Q: The target is UPF0235 protein ISR53_10505 from Rhodospirillales: MSPCSPFSGVQGGVRVRLRLNPKASANRISGLTTDPDGNAVLKATVTAVPEDGKANAALIKMLAREWKLAKSGFDIIHGATGQNKTVFVAGGTEQLLKKLQNWASHKLGNETS

The starting nanobody, numbered sequentially along its chain, is: QVQLVESGGGLVQAGGSLRLSCAASGRTRHLSAMGWFRQAQGKEREFVATISLSDGSTYYTNSVKGRFTISRDDATNTVYLQMNSLKPEDTAIYYCAAALVDLGNYVSNPSLYVYWGQGTQVTVSS

A: Every structure and binding outcome here is computed, with no measured affinity behind it.

Q: Would S54R likely compromise the binder's hold on the target?

A: Yes, the predicted hold is far weaker. Binder S54, in CDR2, hydrogen-bonds to the backbone of target C4, in the N-terminal loop. With arginine, no reliable complex emerges, perhaps because a long, charged side chain cannot fit where serine reaches the backbone.

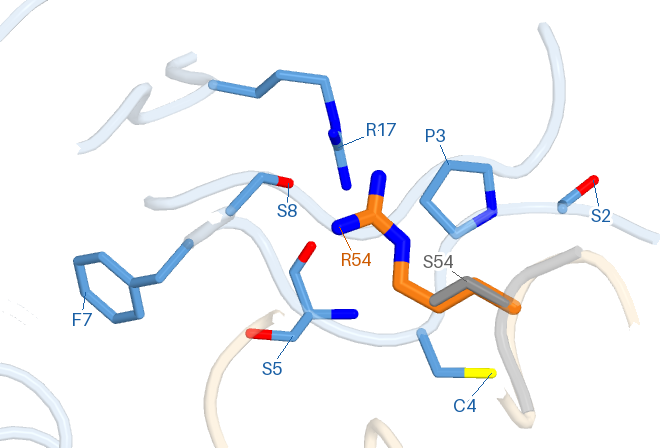
S54R laid onto the earlier pose near target P3, C4 and S5, with the old side chain gray, the new one orange and target residues blue. These views use one predicted model apiece and draw its polar contacts as dashes; some don't hold up in repeat predictions, and the text doesn't count them.

Q: Does Y106N make the association less stable?

A: Yes, it is predicted to be much less stable. Binder Y106, in CDR3, rests against T93 and E94 on a target helix. Asparagine leaves the binding arrangement uncertain, and is probably too small and polar to replace the ring's broad surface.

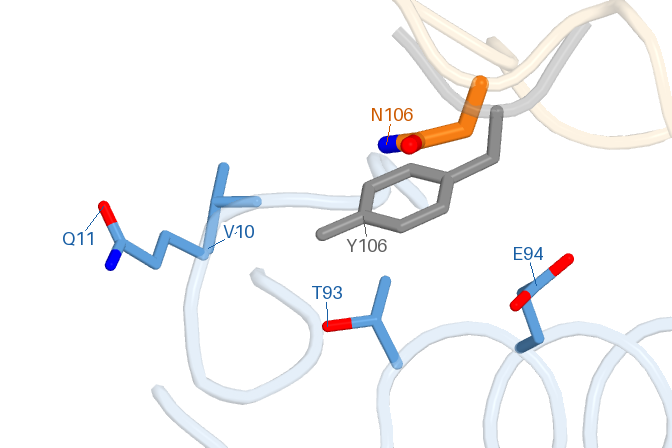
Y106N laid onto the earlier pose, with target V10, Q11, T93 and E94.

Q: How does S54K compare in affinity with the running best?

A: It falls far short in the prediction. As with arginine, no dependable pose replaces the one in which serine bonds to target C4. Both residues are long and positive, so size, charge or both could be responsible.

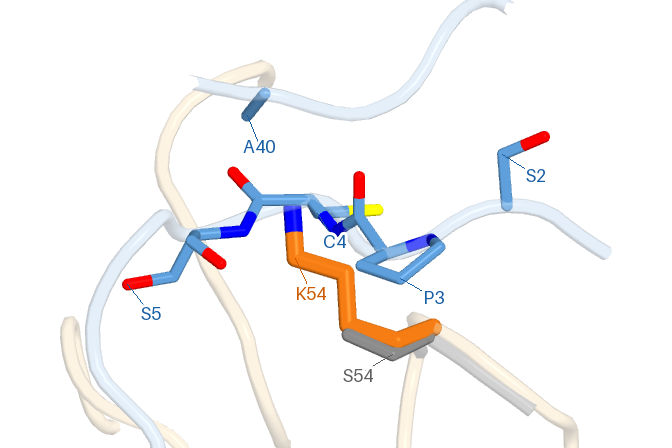
S54K laid onto the earlier pose, with target S2, P3, C4, S5 and A40.

Q: What's the binding verdict on S52D?

A: Unfavorable, with much weaker binding predicted. Binder S52, in CDR2, has no consistent contact with the target, so no lost contact explains why the complex becomes uncertain. Aspartate's charge might disturb the binder's own loops.

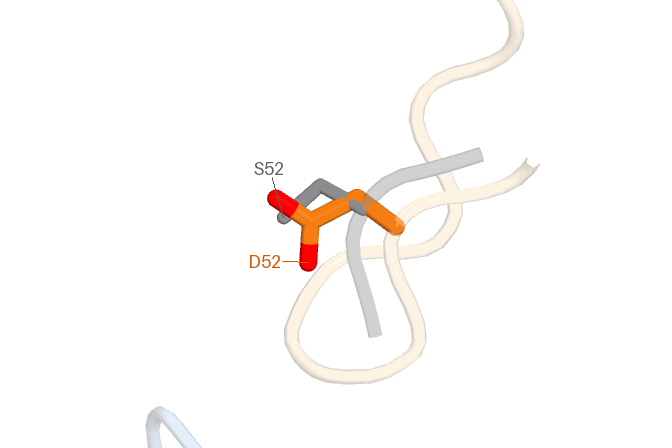
S52D, with no target residue close enough to be drawn.

Q: Is complex formation favored or disfavored by V101L?

A: Neither; it is predicted to be about the same, so valine stays. Binder V101, in CDR3, sits against target F7, L97 and Q101, a largely hydrophobic patch where a strand meets the helix. Leucine keeps these contacts, reaches the target's L100 and adds a backbone hydrogen bond to target Q101.

Elsewhere, binder S54 gains packing on target C4, the binder's own L100 trades target L108 for A104, and binder R72 leaves target M1. The gains and losses appear to cancel.

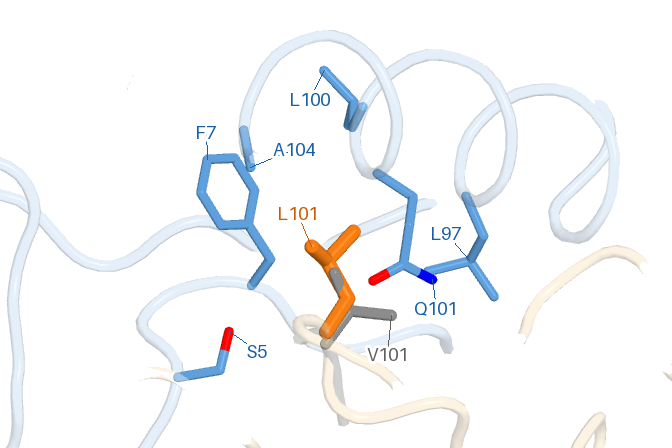
V101L with target S5, F7, L97, L100, Q101 and A104.

Q: What does D102H do to affinity?

A: It lowers the predicted affinity. Binder D102, in CDR3, pairs backbone to backbone with target strand residues F7 and G9 and leans on S8. Histidine preserves this, and also touches target S5 and hydrogen-bonds to its backbone. However, binder H30 and L100 both lose target L108, so accommodating the ring may cost contact elsewhere.

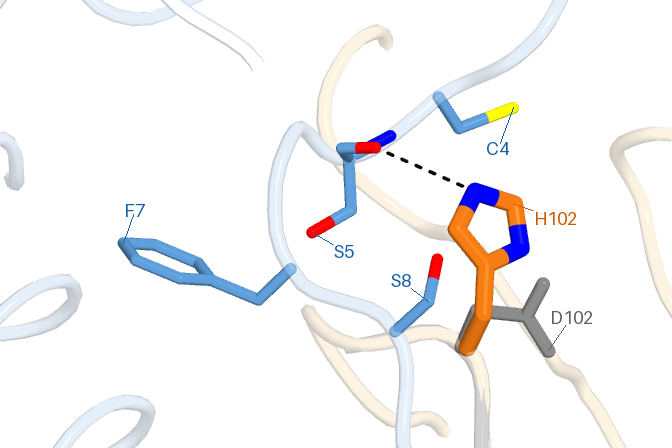
D102H with target C4, S5, F7 and S8.

Q: Would N109R likely loosen the binder's hold?

A: Yes, severely, according to the prediction. Binder N109, in CDR3, hydrogen-bonds to target E94. Arginine could in principle form a salt bridge with that glutamate, yet no convincing complex forms. The shorter amide's reach may matter more than opposite charges.

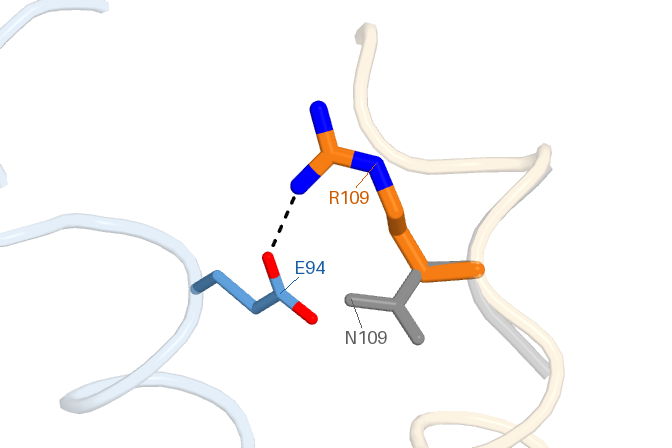
N109R with target E94.

Q: Does L100H destabilize the association?

A: Yes, the modelled association is far less stable. The binder's L100, in CDR3, lies along target helix residues Q101, S105 and L108, while its backbone hydrogen-bonds to target S5 and Q101. With histidine, the pose is unresolved. A flat, polar ring probably suits this surface less than leucine's hydrocarbon does.

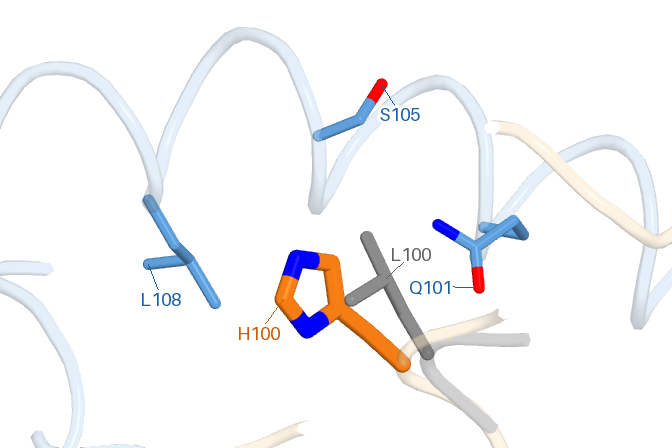
L100H with target Q101, S105 and L108.

Q: How does Y106E compare with the running best?

A: Its predicted affinity falls well short, and its placement is uncertain. Glutamate removes the ring that covers target T93 and E94, and could also repel E94. Since neutral asparagine fares badly too, losing the ring is the likelier shared cause.

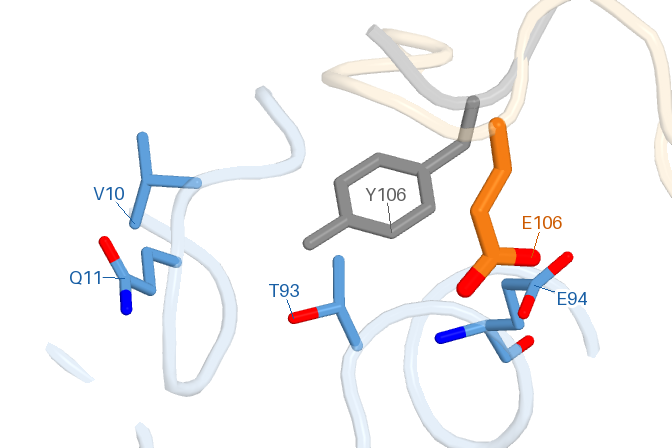
Y106E laid onto the earlier pose, with target V10, Q11, T93 and E94.

Q: What's the verdict on V114L?

A: Favorable: stronger binding is predicted, and this becomes the running best. At binder position 114, in CDR3, valine and leucine both touch target Q101, while binder L100 loses contact with target L108. Leucine's longer reach may fit the helix better, but the contacts alone don't explain the gain.

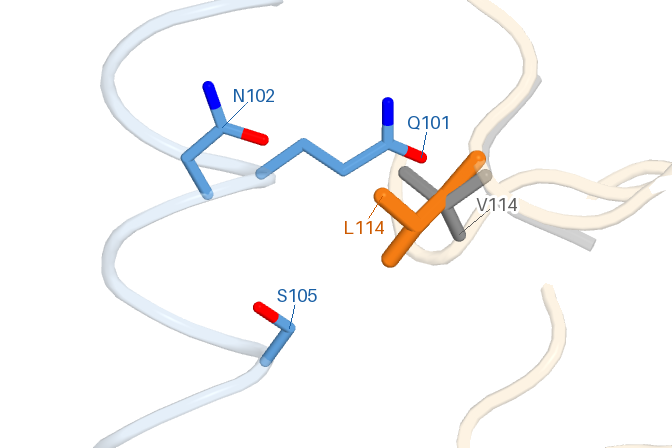
V114L with target Q101, N102 and S105.

Q: With V114L in place, is complex formation favored or disfavored by S32N?

A: It is strongly disfavored in the prediction. Binder S32, in CDR1, only grazes target C4 and S5, whereas asparagine presses against S5. That small change doesn't account for the drop, though space beside this target loop may be tight.

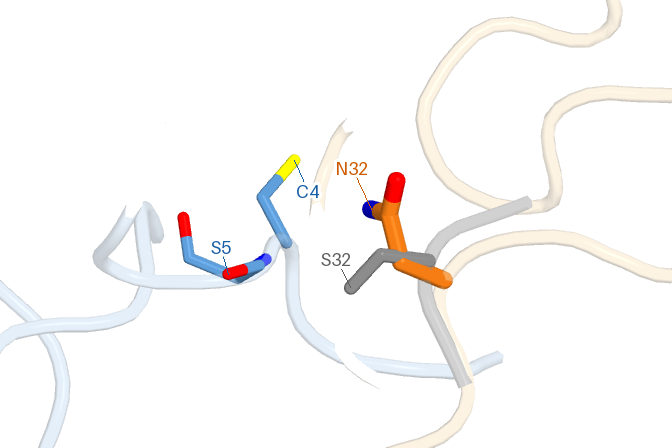
S32N with target C4 and S5.

Q: What does V101N do to affinity?

A: It sharply lowers the computed affinity, leaving no trustworthy pose. The swap puts an amide where valine meets target F7, L97 and Q101. Burying a polar group against phenylalanine and leucine is probably costly, since neither side chain can replace its hydrogen bonds to water.

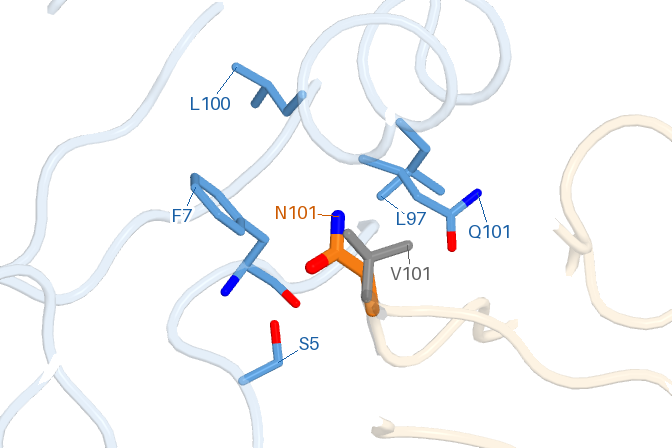
V101N laid onto the earlier pose, with target S5, F7, L97, L100 and Q101.

Q: Would L112H likely compromise the hold?

A: Yes, the hold is expected to weaken greatly. Binder L112, in CDR3, nestles among target E94, L97 and K98, and its backbone hydrogen-bonds to target Q101. Histidine gives no well-defined complex. Leucine probably suits both L97 and the hydrocarbon stems of the two charged residues better than a polar ring does.

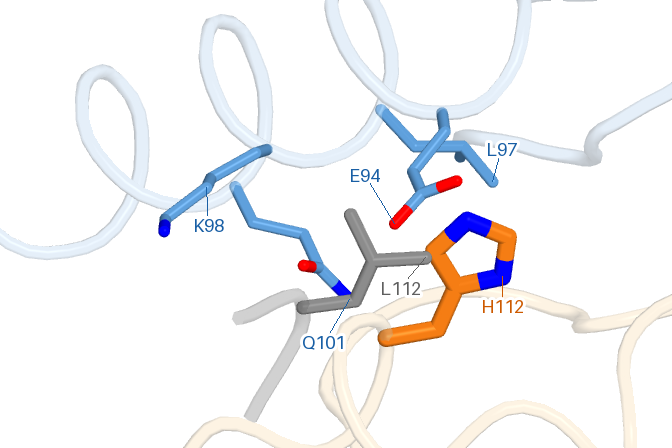
L112H with target E94, L97, K98 and Q101.

Q: Does V101I make the association less stable?

A: Yes, far less stable in the prediction. Isoleucine is hydrophobic like valine, yet the pose against target F7, L97 and Q101 is no longer reliable. Leucine is the same size as isoleucine and is tolerated, which suggests that this patch is sensitive to where a side chain branches as well as to its polarity.

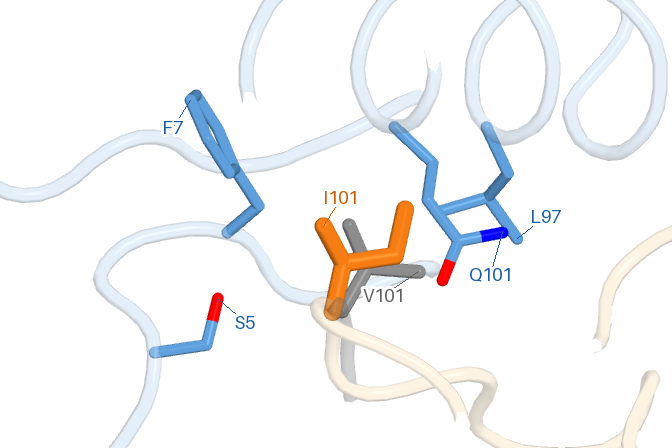
V101I with target S5, F7, L97 and Q101.

Q: How does S32R measure up against the running best?

A: It falls far below in predicted affinity. Serine's light touch on target C4 and S5 gives way to an uncertain complex. Neutral asparagine and charged arginine are both larger than serine, so crowding is a plausible common cause.

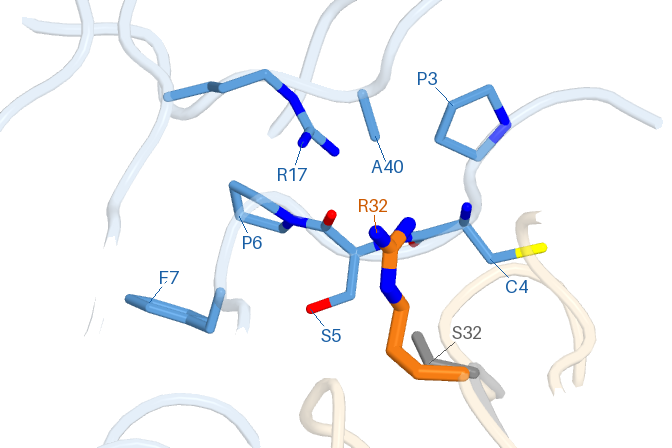
S32R laid onto the earlier pose, with nearby target residues including P3, C4, S5 and R17.

Q: What's the binding verdict on D102N?

A: Favorable, with stronger binding predicted, so it joins V114L in the running best. Asparagine keeps aspartate's backbone pairing with target F7 and G9 and its packing on S8. It adds hydrogen bonds to target S8 and to the backbones of S5 and F7. The likely reason is that an amide, nearly the same shape as a carboxylate, can donate hydrogen bonds as well as accept them.

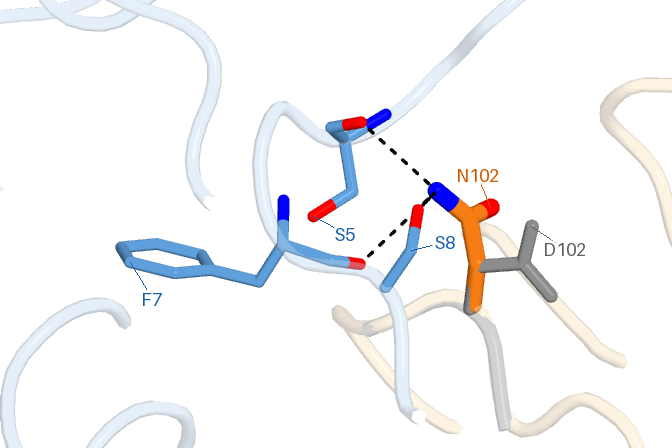
D102N with target S5, F7 and S8.

Q: Is complex formation favored or disfavored by N102S?

A: It is predicted to be heavily disfavored. Serine retains the backbone pairing with target F7 and G9 and still touches S8, but all the hydrogen bonds asparagine added disappear. Its hydroxyl is probably too short to bridge those partners.

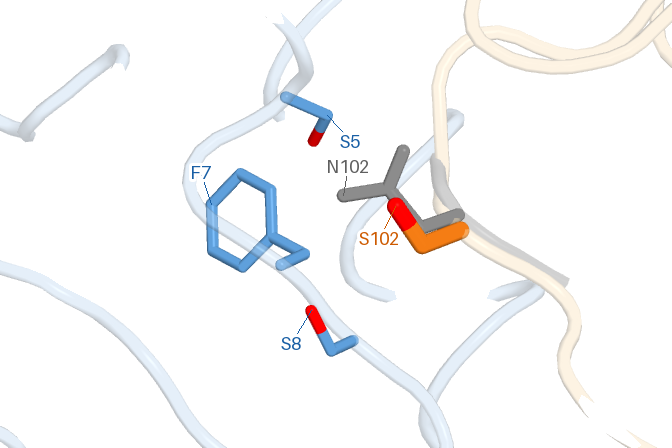
N102S with target S5, F7 and S8.

Q: What does H30W do to affinity?

A: It raises the predicted affinity and is carried forward. Binder H30, in CDR1, touches target L32 and L108. Tryptophan keeps both and extends to target strand residues T33 and A40, probably covering more hydrophobic surface with its larger ring.

Its neighbors adjust too. Binder R29 gains a hydrogen bond to target T34, and binder R27 moves its hydrogen bond from the backbone of target G109 to that of L108, which it now also lies against.

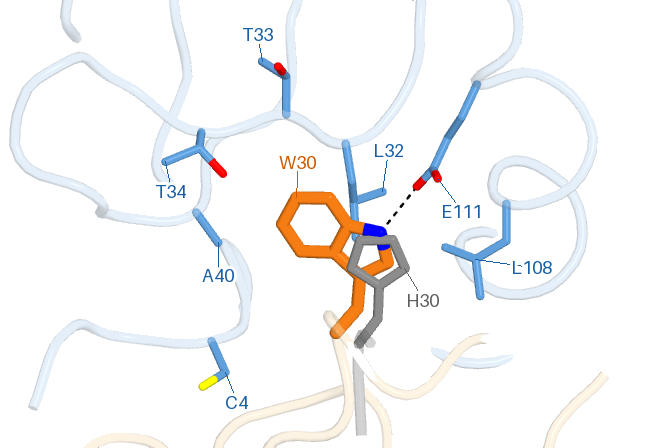
H30W with nearby target residues including L32, T33, T34, A40 and L108.

Q: Would N102W likely compromise the hold?

A: Yes, the modelled hold is much weaker. Tryptophan keeps the backbone pairing with target F7 and G9 and the contact with S8, but loses asparagine's additional hydrogen bonds. Binder S32 also loses a hydrogen bond it makes to the backbone of target S5 in the running best. Every variant at binder position 102 retains the strand pairing, so the differences probably come from side-chain fit.

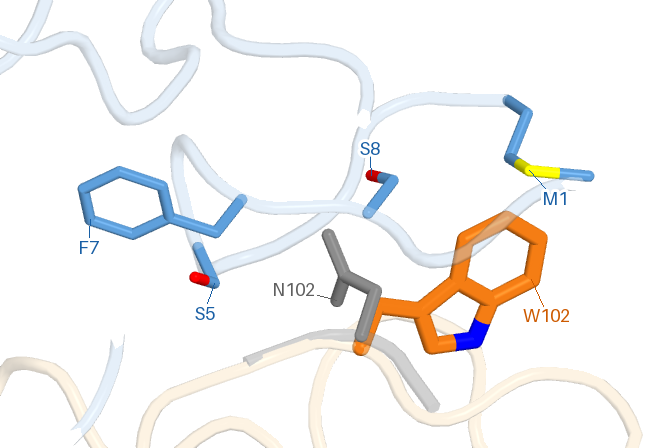
N102W with target M1, S5, F7 and S8.

Q: Which design is best overall?

A: The one with H30W + D102N + V114L. It is predicted to bind far better than the start, with a confidently modelled interface.

Its sequence is: QVQLVESGGGLVQAGGSLRLSCAASGRTRWLSAMGWFRQAQGKEREFVATISLSDGSTYYTNSVKGRFTISRDDATNTVYLQMNSLKPEDTAIYYCAAALVNLGNYVSNPSLYLYWGQGTQVTVSS

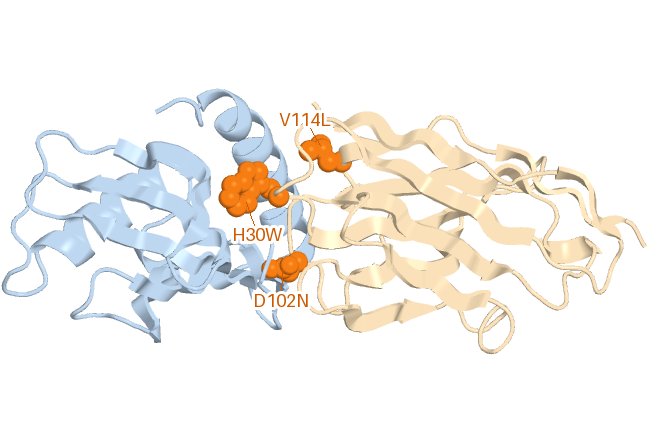
The whole final complex, with the target pale blue, the binder pale orange and the side chains that differ from the start as orange spheres.

Q: What does this target want from a binder?

A: The predictions favor a CDR3 that pairs with the target's F7–G9 strand and covers the neighboring helix. At binder position 102 they prefer asparagine, a compact amide that bonds to target S5, F7 and S8. Against the helix they favor leucine at binder positions 100, 112 and 114, and valine or leucine at 101. Binder Y106 supplies a ring over target T93 and E94, and binder N109 a short hydrogen-bonding partner for E94.

Outside CDR3, they favor a large aromatic, tryptophan, at binder position 30, against target L32, T33, A40 and L108. Small serines are preferred at binder positions 32 and 54, which in the final design hydrogen-bond to the backbone of the target's N-terminal loop.

On the binder, the predictions argue against enlarging those serines, putting polar side chains at 100, 101 or 112, and removing the ring at 106. They also disfavor isoleucine at 101, aspartate at 52, arginine at 109, and serine or a bulky ring at 102.